The target is a Rieske domain-containing protein from Bacteroidales, and the binder is a 64-residue minibinder with two helices.

Target sequence: MFIASSCGKEEERNVIPVEQVNFKLNLAYADQILRTPGNSKEYINGKYPVLVGEYLGYGGLLIVNSFYATDRPDLLAYDLSCPYEALRSVLVKASDDGNAKCSKCGRIYNLMEKGRVISESSDLHLQRYSVSPTSNPDVFYVTR

Starting binder sequence: SLSPRQRRAFQRFLADVKVEQMAFLKRLERIGPSSKEGQRRFAAAMRKQRRAMRAFQKRLAKIP

Structure prediction before any mutation:
């Protein structure tokens, strides 16, 4: 839980540029690997095809089904850009251990704990996005 | 998209994963999920499951 009770600006301190996020996930089709707890999928901005009106944030999206999900998917969404480097092209990559690692600086972020950096003592974390369910249990929307 | 046989195979795989996941999470609670040992075991369990998923995907591709 994020504690510091301050103006909204301190808890929203964004280290990467703010970009639109609107992206549809379909676990019955393209995104079926996300049905498995602990699995993840990367949607690199500028590489992954999107439909009109879809936006993948700054560097792209990293979607994870929480390893703690036991009944239905618990999808977590992060921006792929390393929040320390803060460049569209410097991305984290999901590891097989529930973490993600920056391709340039090597910082490690815990995907099960809100993307908090664990390779150093700081409040740095991956930019998070919301994942909303729909009436179709296989379909979700990722939004800012 | 998956064929009907592939879909059934994937559903079986998921059911097995969930059984193993539930058993592991019970053990992890006893160890302490926030402890150093709990974190180490969590990472190992995830690596094992990811390897199993990759192996399954290769087999899945061969189902007509």
């Amino acid at each position: 839980m994020f504690i510091a009770s301050s103006c909204g600006k301190e808890e929203e301190r964004n280290v990467i540029p703010v970009e639109q996020v609107n992206f549809k996930l379909n676990l019955a089709y393209a995104d079926q690997i996300l049905r498995t707890p602990g699995n993840s999928k990367e949607y690199i901005n500028g590489k992954y095809p999107v439909l009109v009106g879809e936006y993948l944030g700054y560097g792209g999206l990293l979607i994870v089904n929480s390893f703690y999900a036991t009944d239905r998917p618990d999808l977590l969404a992060y921006d792929l850009s390393c929040p320390y480097e803060a460049l569209r092209s410097v991305l984290v990559k999901a590891s097989d251990d529930g973490n993600a690692k920056c391709s340039k600086c090597g910082r490690i972020y815990n995907l099960m704990e809100k993307g908090r950096v664990i390779s150093e003592s700081s409040d740095l974390h991956l930019q998070r996005y919301s994942v909303s369910p729909t009436s179709n249990p296989d379909v979700f929307y990722v939004t800012r | 998209s998956l064929s009907p046989r592939q879909r059934r195979a994937f559903q079986r795989f998921l059911a097995d994963v969930k059984v193993e996941q539930m058993a592991f999470l019970k053990r992890l609670e006893r160890i302490g999920p926030s402890s150093k040992e709990g974190q180490r075991r969590f990472a190992a369990a995830m690596r094992k499951q990811r390897r199993a998923m990759r192996a399954f995907q290769k087999r899945l591709a061969k189902i007509p």

The site on the target spans a stretch from Gln32 to Asn39, a loop carrying the aromatic Phe67 and Tyr68, and an acidic loop with Asp96 and Asp97. All structures and outcomes here are computed, and none has been tested experimentally. Each mutant is made from and compared with the working design, the best sequence so far.

## Mutant 1: M46T

M46T is expected to reduce affinity sharply. Met46, on the binder's second helix, lies against target Gly38, Phe67 and Asp97, and with threonine the binder has no reliable placement. A short, branched side chain probably cannot fill the space between these parts of the site. The working design is unchanged.

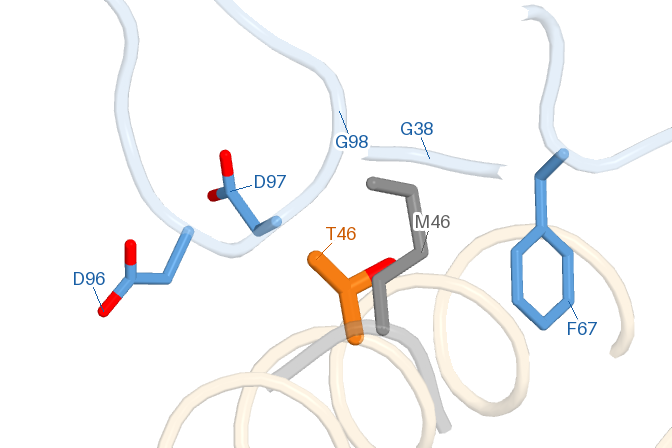
M46T laid onto the earlier pose, with the old side chain gray, the new one orange, and target Gly38, Phe67, Asp96 and Asp97 blue. Dashes in these pictures mark polar contacts in a single prediction; the text counts only contacts that most of the models share.

## Mutant 2: F10N

With F10N, predicted affinity falls steeply. Phe10, on the binder's first helix, rests against target Gln32 and Arg35, whereas the mutant's binding mode is uncertain. Small, polar asparagine is likely a poor substitute for the ring's broad nonpolar face. Phenylalanine stays.

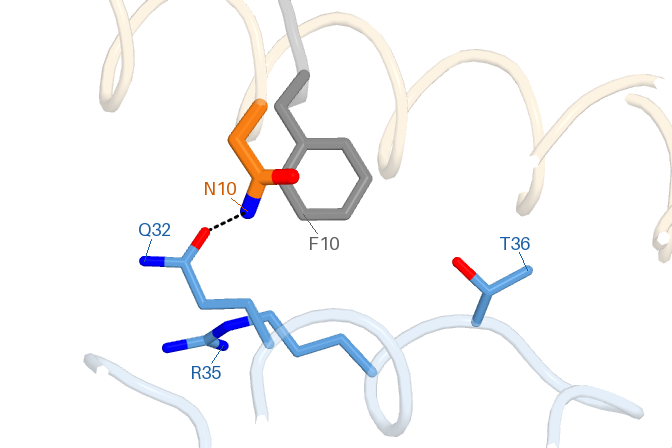
F10N beside target Gln32, Arg35 and Thr36.

## Mutant 3: Q21T

Predicted affinity decreases greatly with Q21T. From the first helix, binder Gln21 touches target Pro37 and hydrogen bonds to the backbone of Phe67 and Ala69. Threonine is polar too, but presumably too short to reach that backbone. The mutant has no dependable pose and is dropped.

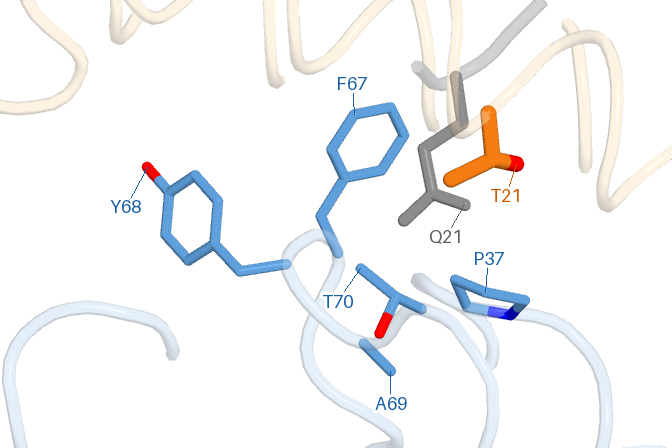
Q21T with target Pro37 and the loop from Phe67 to Thr70.

## Mutant 4: F10S

F10S brings a large fall in predicted affinity. The ring that meets target Gln32 and Arg35 is gone, and the complex is no longer modelled convincingly. As with asparagine, this suggests a need for nonpolar bulk. The starting sequence remains the working design.

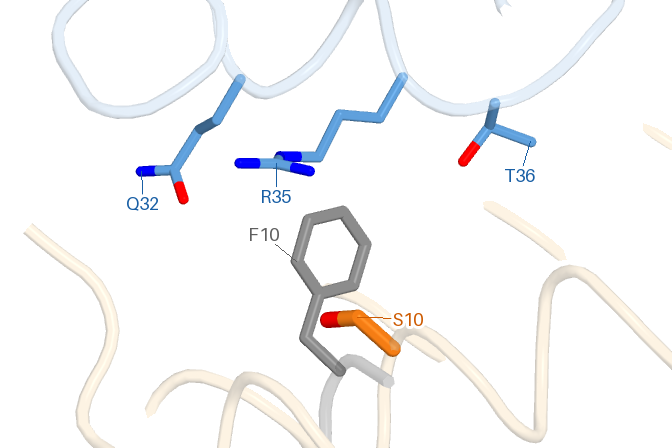
F10S near target Gln32, Arg35 and Thr36.

## Mutant 5: L14I and R47K

Together, L14I and R47K are expected to reduce affinity severely. Binder Leu14 contacts target Arg35 and Thr36, while binder Arg47 makes a backbone hydrogen bond with Asp96 and a salt bridge with Asp97. The mutant cannot be placed reliably and is discarded. Isoleucine's different branching or lysine's shorter reach could be responsible, but the pair does not separate them.

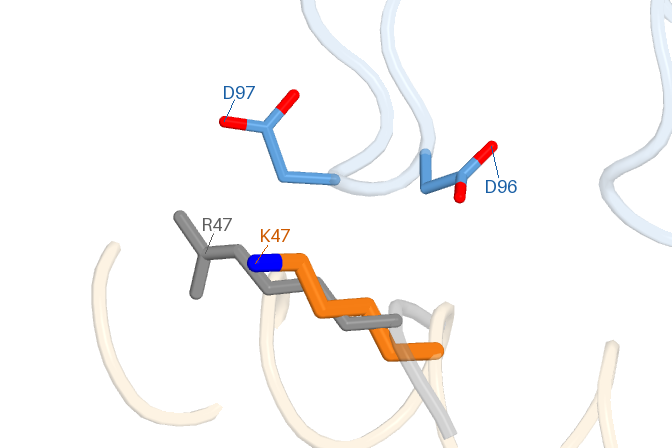
R47K with target Asp96 and Asp97.

## Mutant 6: Q21R and A43R

Predicted affinity rises greatly with Q21R and A43R. Binder Arg21 keeps glutamine's contact with target Pro37 and its backbone hydrogen bonds to Phe67 and Ala69, and now also lies against Phe67. On the second helix, binder Arg43 rests on target Asp97, which alanine only grazed.

Elsewhere, binder Lys18 gains a salt bridge to target Asp71, and binder Leu28 and Ala45 meet target Tyr68 and Phe67, respectively. Binder Ser1, Leu2 and Phe10 lose contacts with target Tyr29 or Gln32. Longer side chains may seat the binder better against the loops, although this mutant alone credits neither mutation. Both enter the working design.

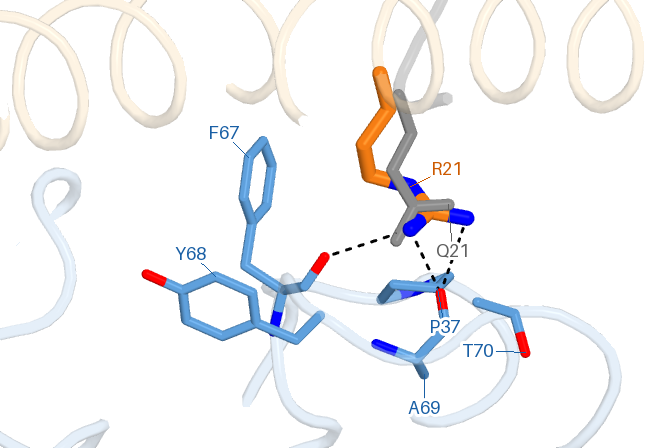
Q21R with target Pro37, Phe67, Tyr68, Ala69 and Thr70.

## Mutant 7: R21V and F24W

R21V with F24W lowers predicted affinity drastically, and no trustworthy pose remains. Valine cannot reproduce binder Arg21's side-chain hydrogen bonds to the target backbone, and tryptophan may be too bulky where binder Phe24 meets target Phe67. Either could account for the loss, and neither is kept.

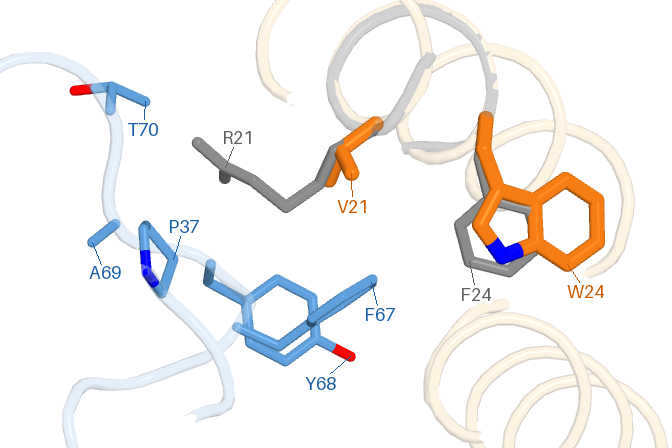
R21V and F24W laid onto the earlier pose, with target Pro37 and Phe67 to Thr70.

## Mutant 8: R43K

R43K is expected to reduce affinity greatly. Lysine retains both the positive charge and arginine's contact with target Asp97, so the contacts do not explain the result. The working design keeps Arg43.

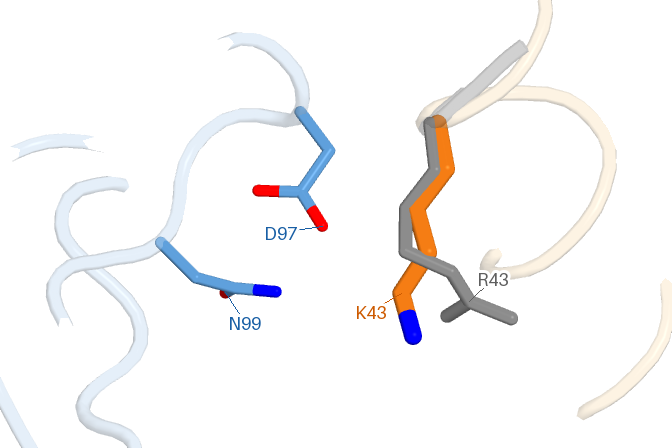
R43K beside target Asp97 and Asn99.

## Mutant 9: Q49I

Predicted affinity falls sharply with Q49I. Binder Gln49, on the second helix, hydrogen bonds to the backbone of target Pro37 and leans on Phe67. Isoleucine has no polar tip and only brushes this patch. Binder Leu2 and Phe10 gain contacts on the target's helix, but binder Met22, Leu28 and Ala45 lose theirs with the aromatic loop. Glutamine seems to anchor the middle of the interface, and it stays.

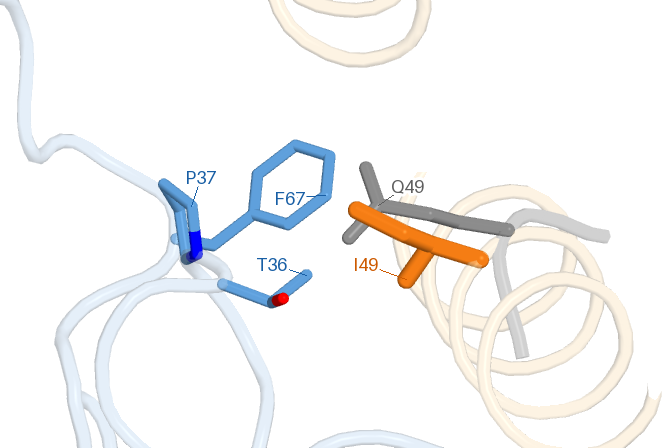
Q49I with target Thr36, Pro37 and Phe67.

## Mutant 10: R7E

R7E is expected to enhance affinity. Arg7, early in the binder's first helix, has no lasting target contact, whereas Glu7 forms a salt bridge with target Arg35. Replacing a like charge with an opposite one plausibly secures this end of the helix. Binder Ser1, Leu2 and Phe10 gain contacts with target Tyr29, Gln32 and Arg35, respectively, while binder Leu28 and Ala45 lose their hold on the aromatic loop. This mutant becomes the working design.

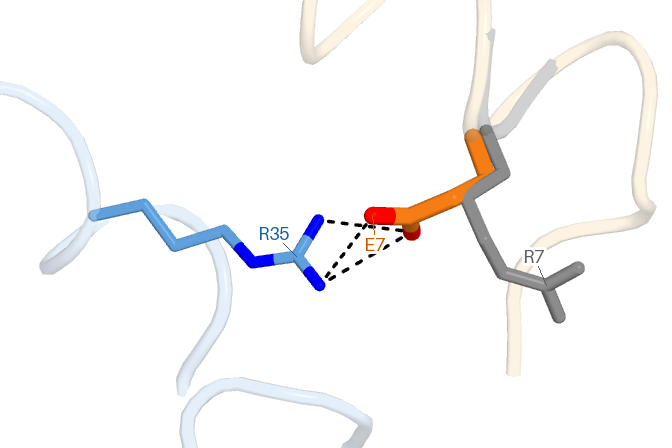
R7E and target Arg35, with the old binder laid onto the new pose.

## Mutant 11: R43A

R43A leaves predicted affinity about the same. Alanine still touches target Asp97. Binder Ala45 gains contact with target Phe67, while binder Arg47 loses packing against Asp97 and binder Arg54 loses its salt bridge to Asp96. Arg43 appears dispensable in this background, which points to Q21R as the likelier source of the gain in mutant 6. The working design is unchanged.

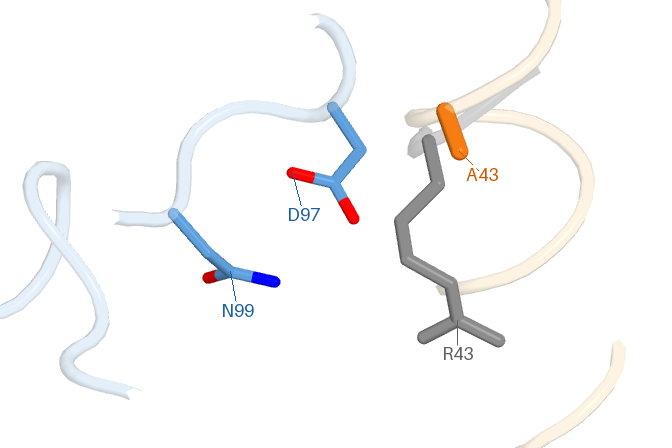
R43A beside target Asp97 and Asn99.

## Mutant 12: F10L

With F10L, predicted affinity decreases. Leucine does not maintain the ring's contact with target Arg35. Binder Glu7 also loses its salt bridge, and binder Ser1 and Leu2 lose their target contacts. Nonpolar character alone seems insufficient, perhaps because the flat ring helps position Arg35. The binder keeps Phe10.

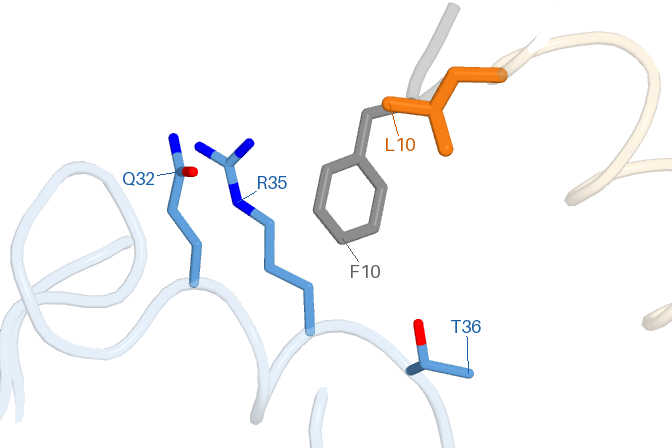
F10L with target Gln32, Arg35 and Thr36.

## Mutant 13: L28M

L28M lowers predicted affinity. Leu28, on the binder's first helix, only skims target Tyr68, and methionine makes no persistent contact. So small a difference in contacts does not clearly explain the loss. The mutation is set aside.

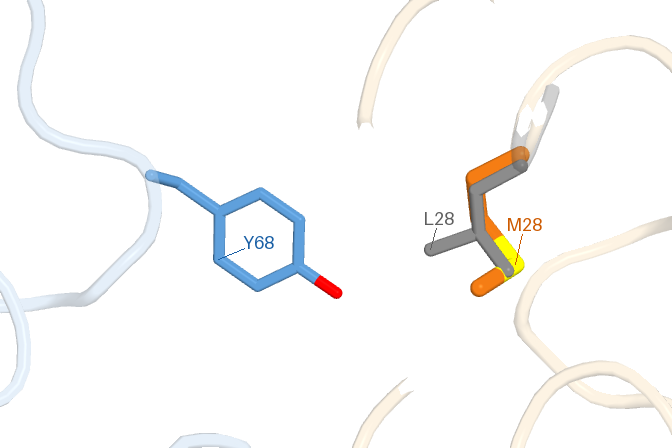
L28M near target Tyr68.

## Mutant 14: R21Y

A steep decrease in predicted affinity follows R21Y. Binder Arg21 fits against target Pro37 and Phe67 while bonding to the loop backbone, but the tyrosine mutant finds no convincing pose. A rigid ring probably cannot present a hydrogen bond donor as flexible arginine or glutamine can. Arginine is retained.

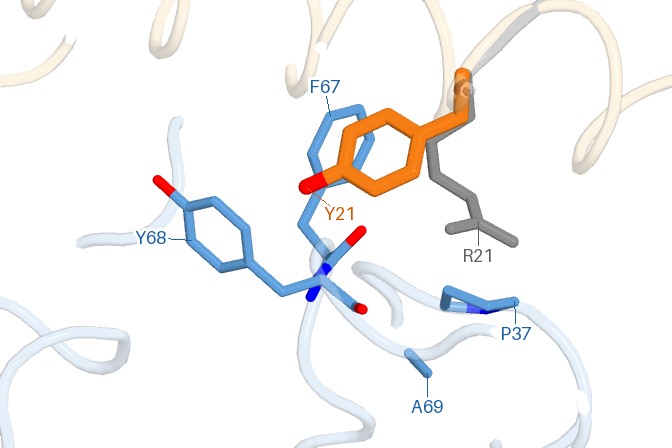
R21Y laid onto the earlier pose, with target Pro37, Phe67, Tyr68 and Ala69.

## Mutant 15: E7Y and R50Y

E7Y and R50Y together are expected to reduce affinity greatly. Binder Tyr7 gives up the salt bridge to target Arg35. On the second helix, binder Tyr50 still touches target Asp96 but lacks arginine's salt bridge to it and hydrogen bond to Asn39. Target Asp96 also exchanges a salt bridge with binder Arg54 for one with Arg47. Lost charge pairing or added bulk may be the cause, and each mutation's share is unknown. Neither is carried forward.

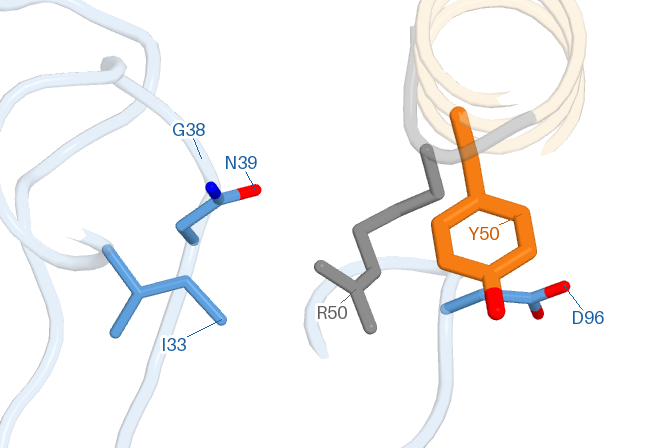
R50Y with target Ile33, Gly38, Asn39 and Asp96.

## Mutant 16: R50K

Predicted affinity holds roughly steady with R50K. Lysine stays against target Asp96 without the salt bridge or the hydrogen bond to Asn39. Those bonds therefore seem nonessential, and their loss alone is unlikely to explain mutant 15. Arg50 remains in the working design.

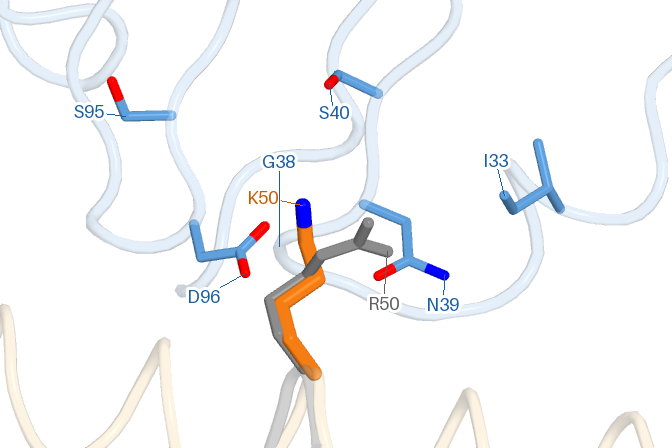
R50K among target Ile33, Gly38, Asn39, Ser40, Ser95 and Asp96.

## Mutant 17: L25Y and L28I

Predicted affinity falls a long way with L25Y and L28I. Binder Tyr25 keeps leucine's contacts with target Phe67 and Tyr68 and adds a hydrogen bond to the Phe67 backbone, while binder Ile28 loses the faint contact with Tyr68. Binder Ala45 reaches Phe67, but binder Leu14 and Met22 part from target Arg35 and Thr70. The pair may shift the first helix at a cost greater than the new bond's benefit. Both are dropped.

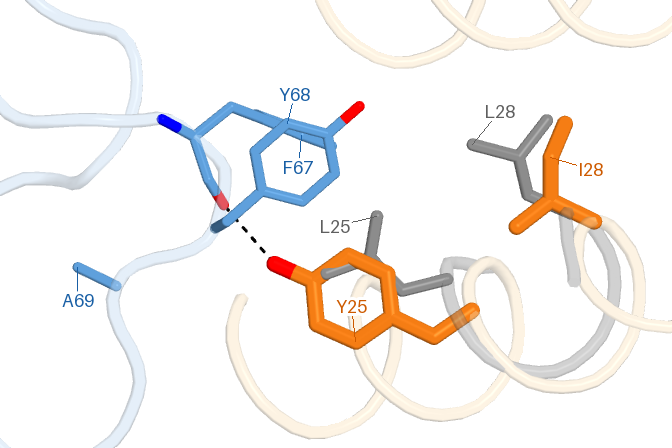
L25Y and L28I with target Phe67, Tyr68 and Ala69.

## Mutant 18: M53S

M53S increases predicted affinity. Met53, on the binder's second helix, rests against target Thr36, whereas serine hydrogen bonds to target Asn39. Binder Leu2 gains a backbone hydrogen bond with target Ala28, and binder Phe13 and Ala45 meet target Thr36 and Phe67, though binder Ser1 leaves target Tyr29. A small polar residue may suit this spot and let its neighbours settle closer. The mutation joins the working design.

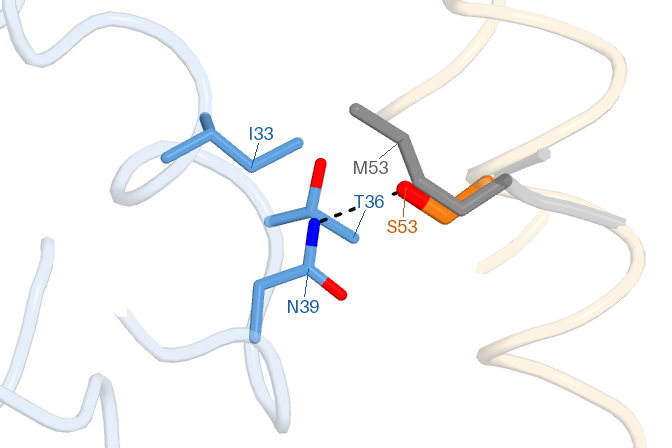
M53S with target Ile33, Thr36 and Asn39.

## The best design

The best design overall is mutant 18, which carries R7E, Q21R, A43R and M53S. Its predicted affinity is far above that of the start, and its interface is modelled with confidence.

Final binder sequence: SLSPRQERAFQRFLADVKVERMAFLKRLERIGPSSKEGQRRFRAAMRKQRRASRAFQKRLAKIP

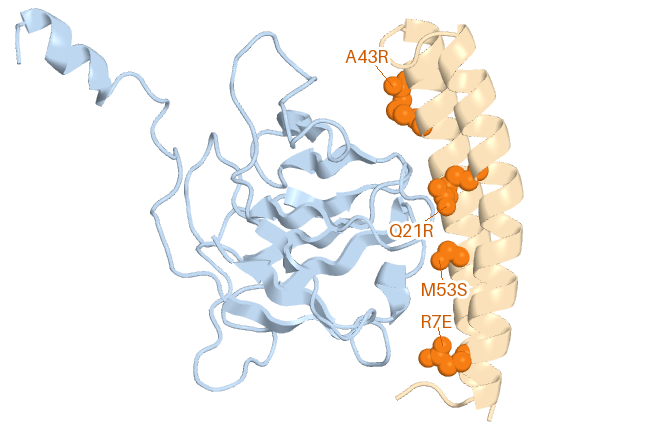
The final complex, with the target pale blue, the binder pale orange, and side chains that differ from the start as orange spheres.

## What the target wants from a binder

At the centre of the site, the predictions favor long, flexible hydrogen bond donors that reach the target's backbone: binder Arg21 for Phe67 and Ala69, and binder Gln49 for Pro37. Around target Phe67 they favor the long nonpolar side chain of binder Met46, accompanied in the final model by binder Phe24, Leu25 and Phe42. Target Arg35 is best met by an acid at binder position 7 and a phenylalanine at 10, and target Asn39 by a small polar residue at 53.

Binder arginines at 43, 47, 50 and 54 face the acidic loop, but charge alone is a poor guide there. Predicted affinity tolerates lysine at 50 and alanine at 43, yet falls sharply with lysine at 43.

The predictions argue against short branched residues at binder positions 21, 46 and 49, tyrosine at 21, methionine at 28, and removal of the ring at 10. Larger aromatics at 24 and 25, tyrosines at 7 and 50, and L14I with R47K also fare poorly, although that evidence comes only from paired mutations.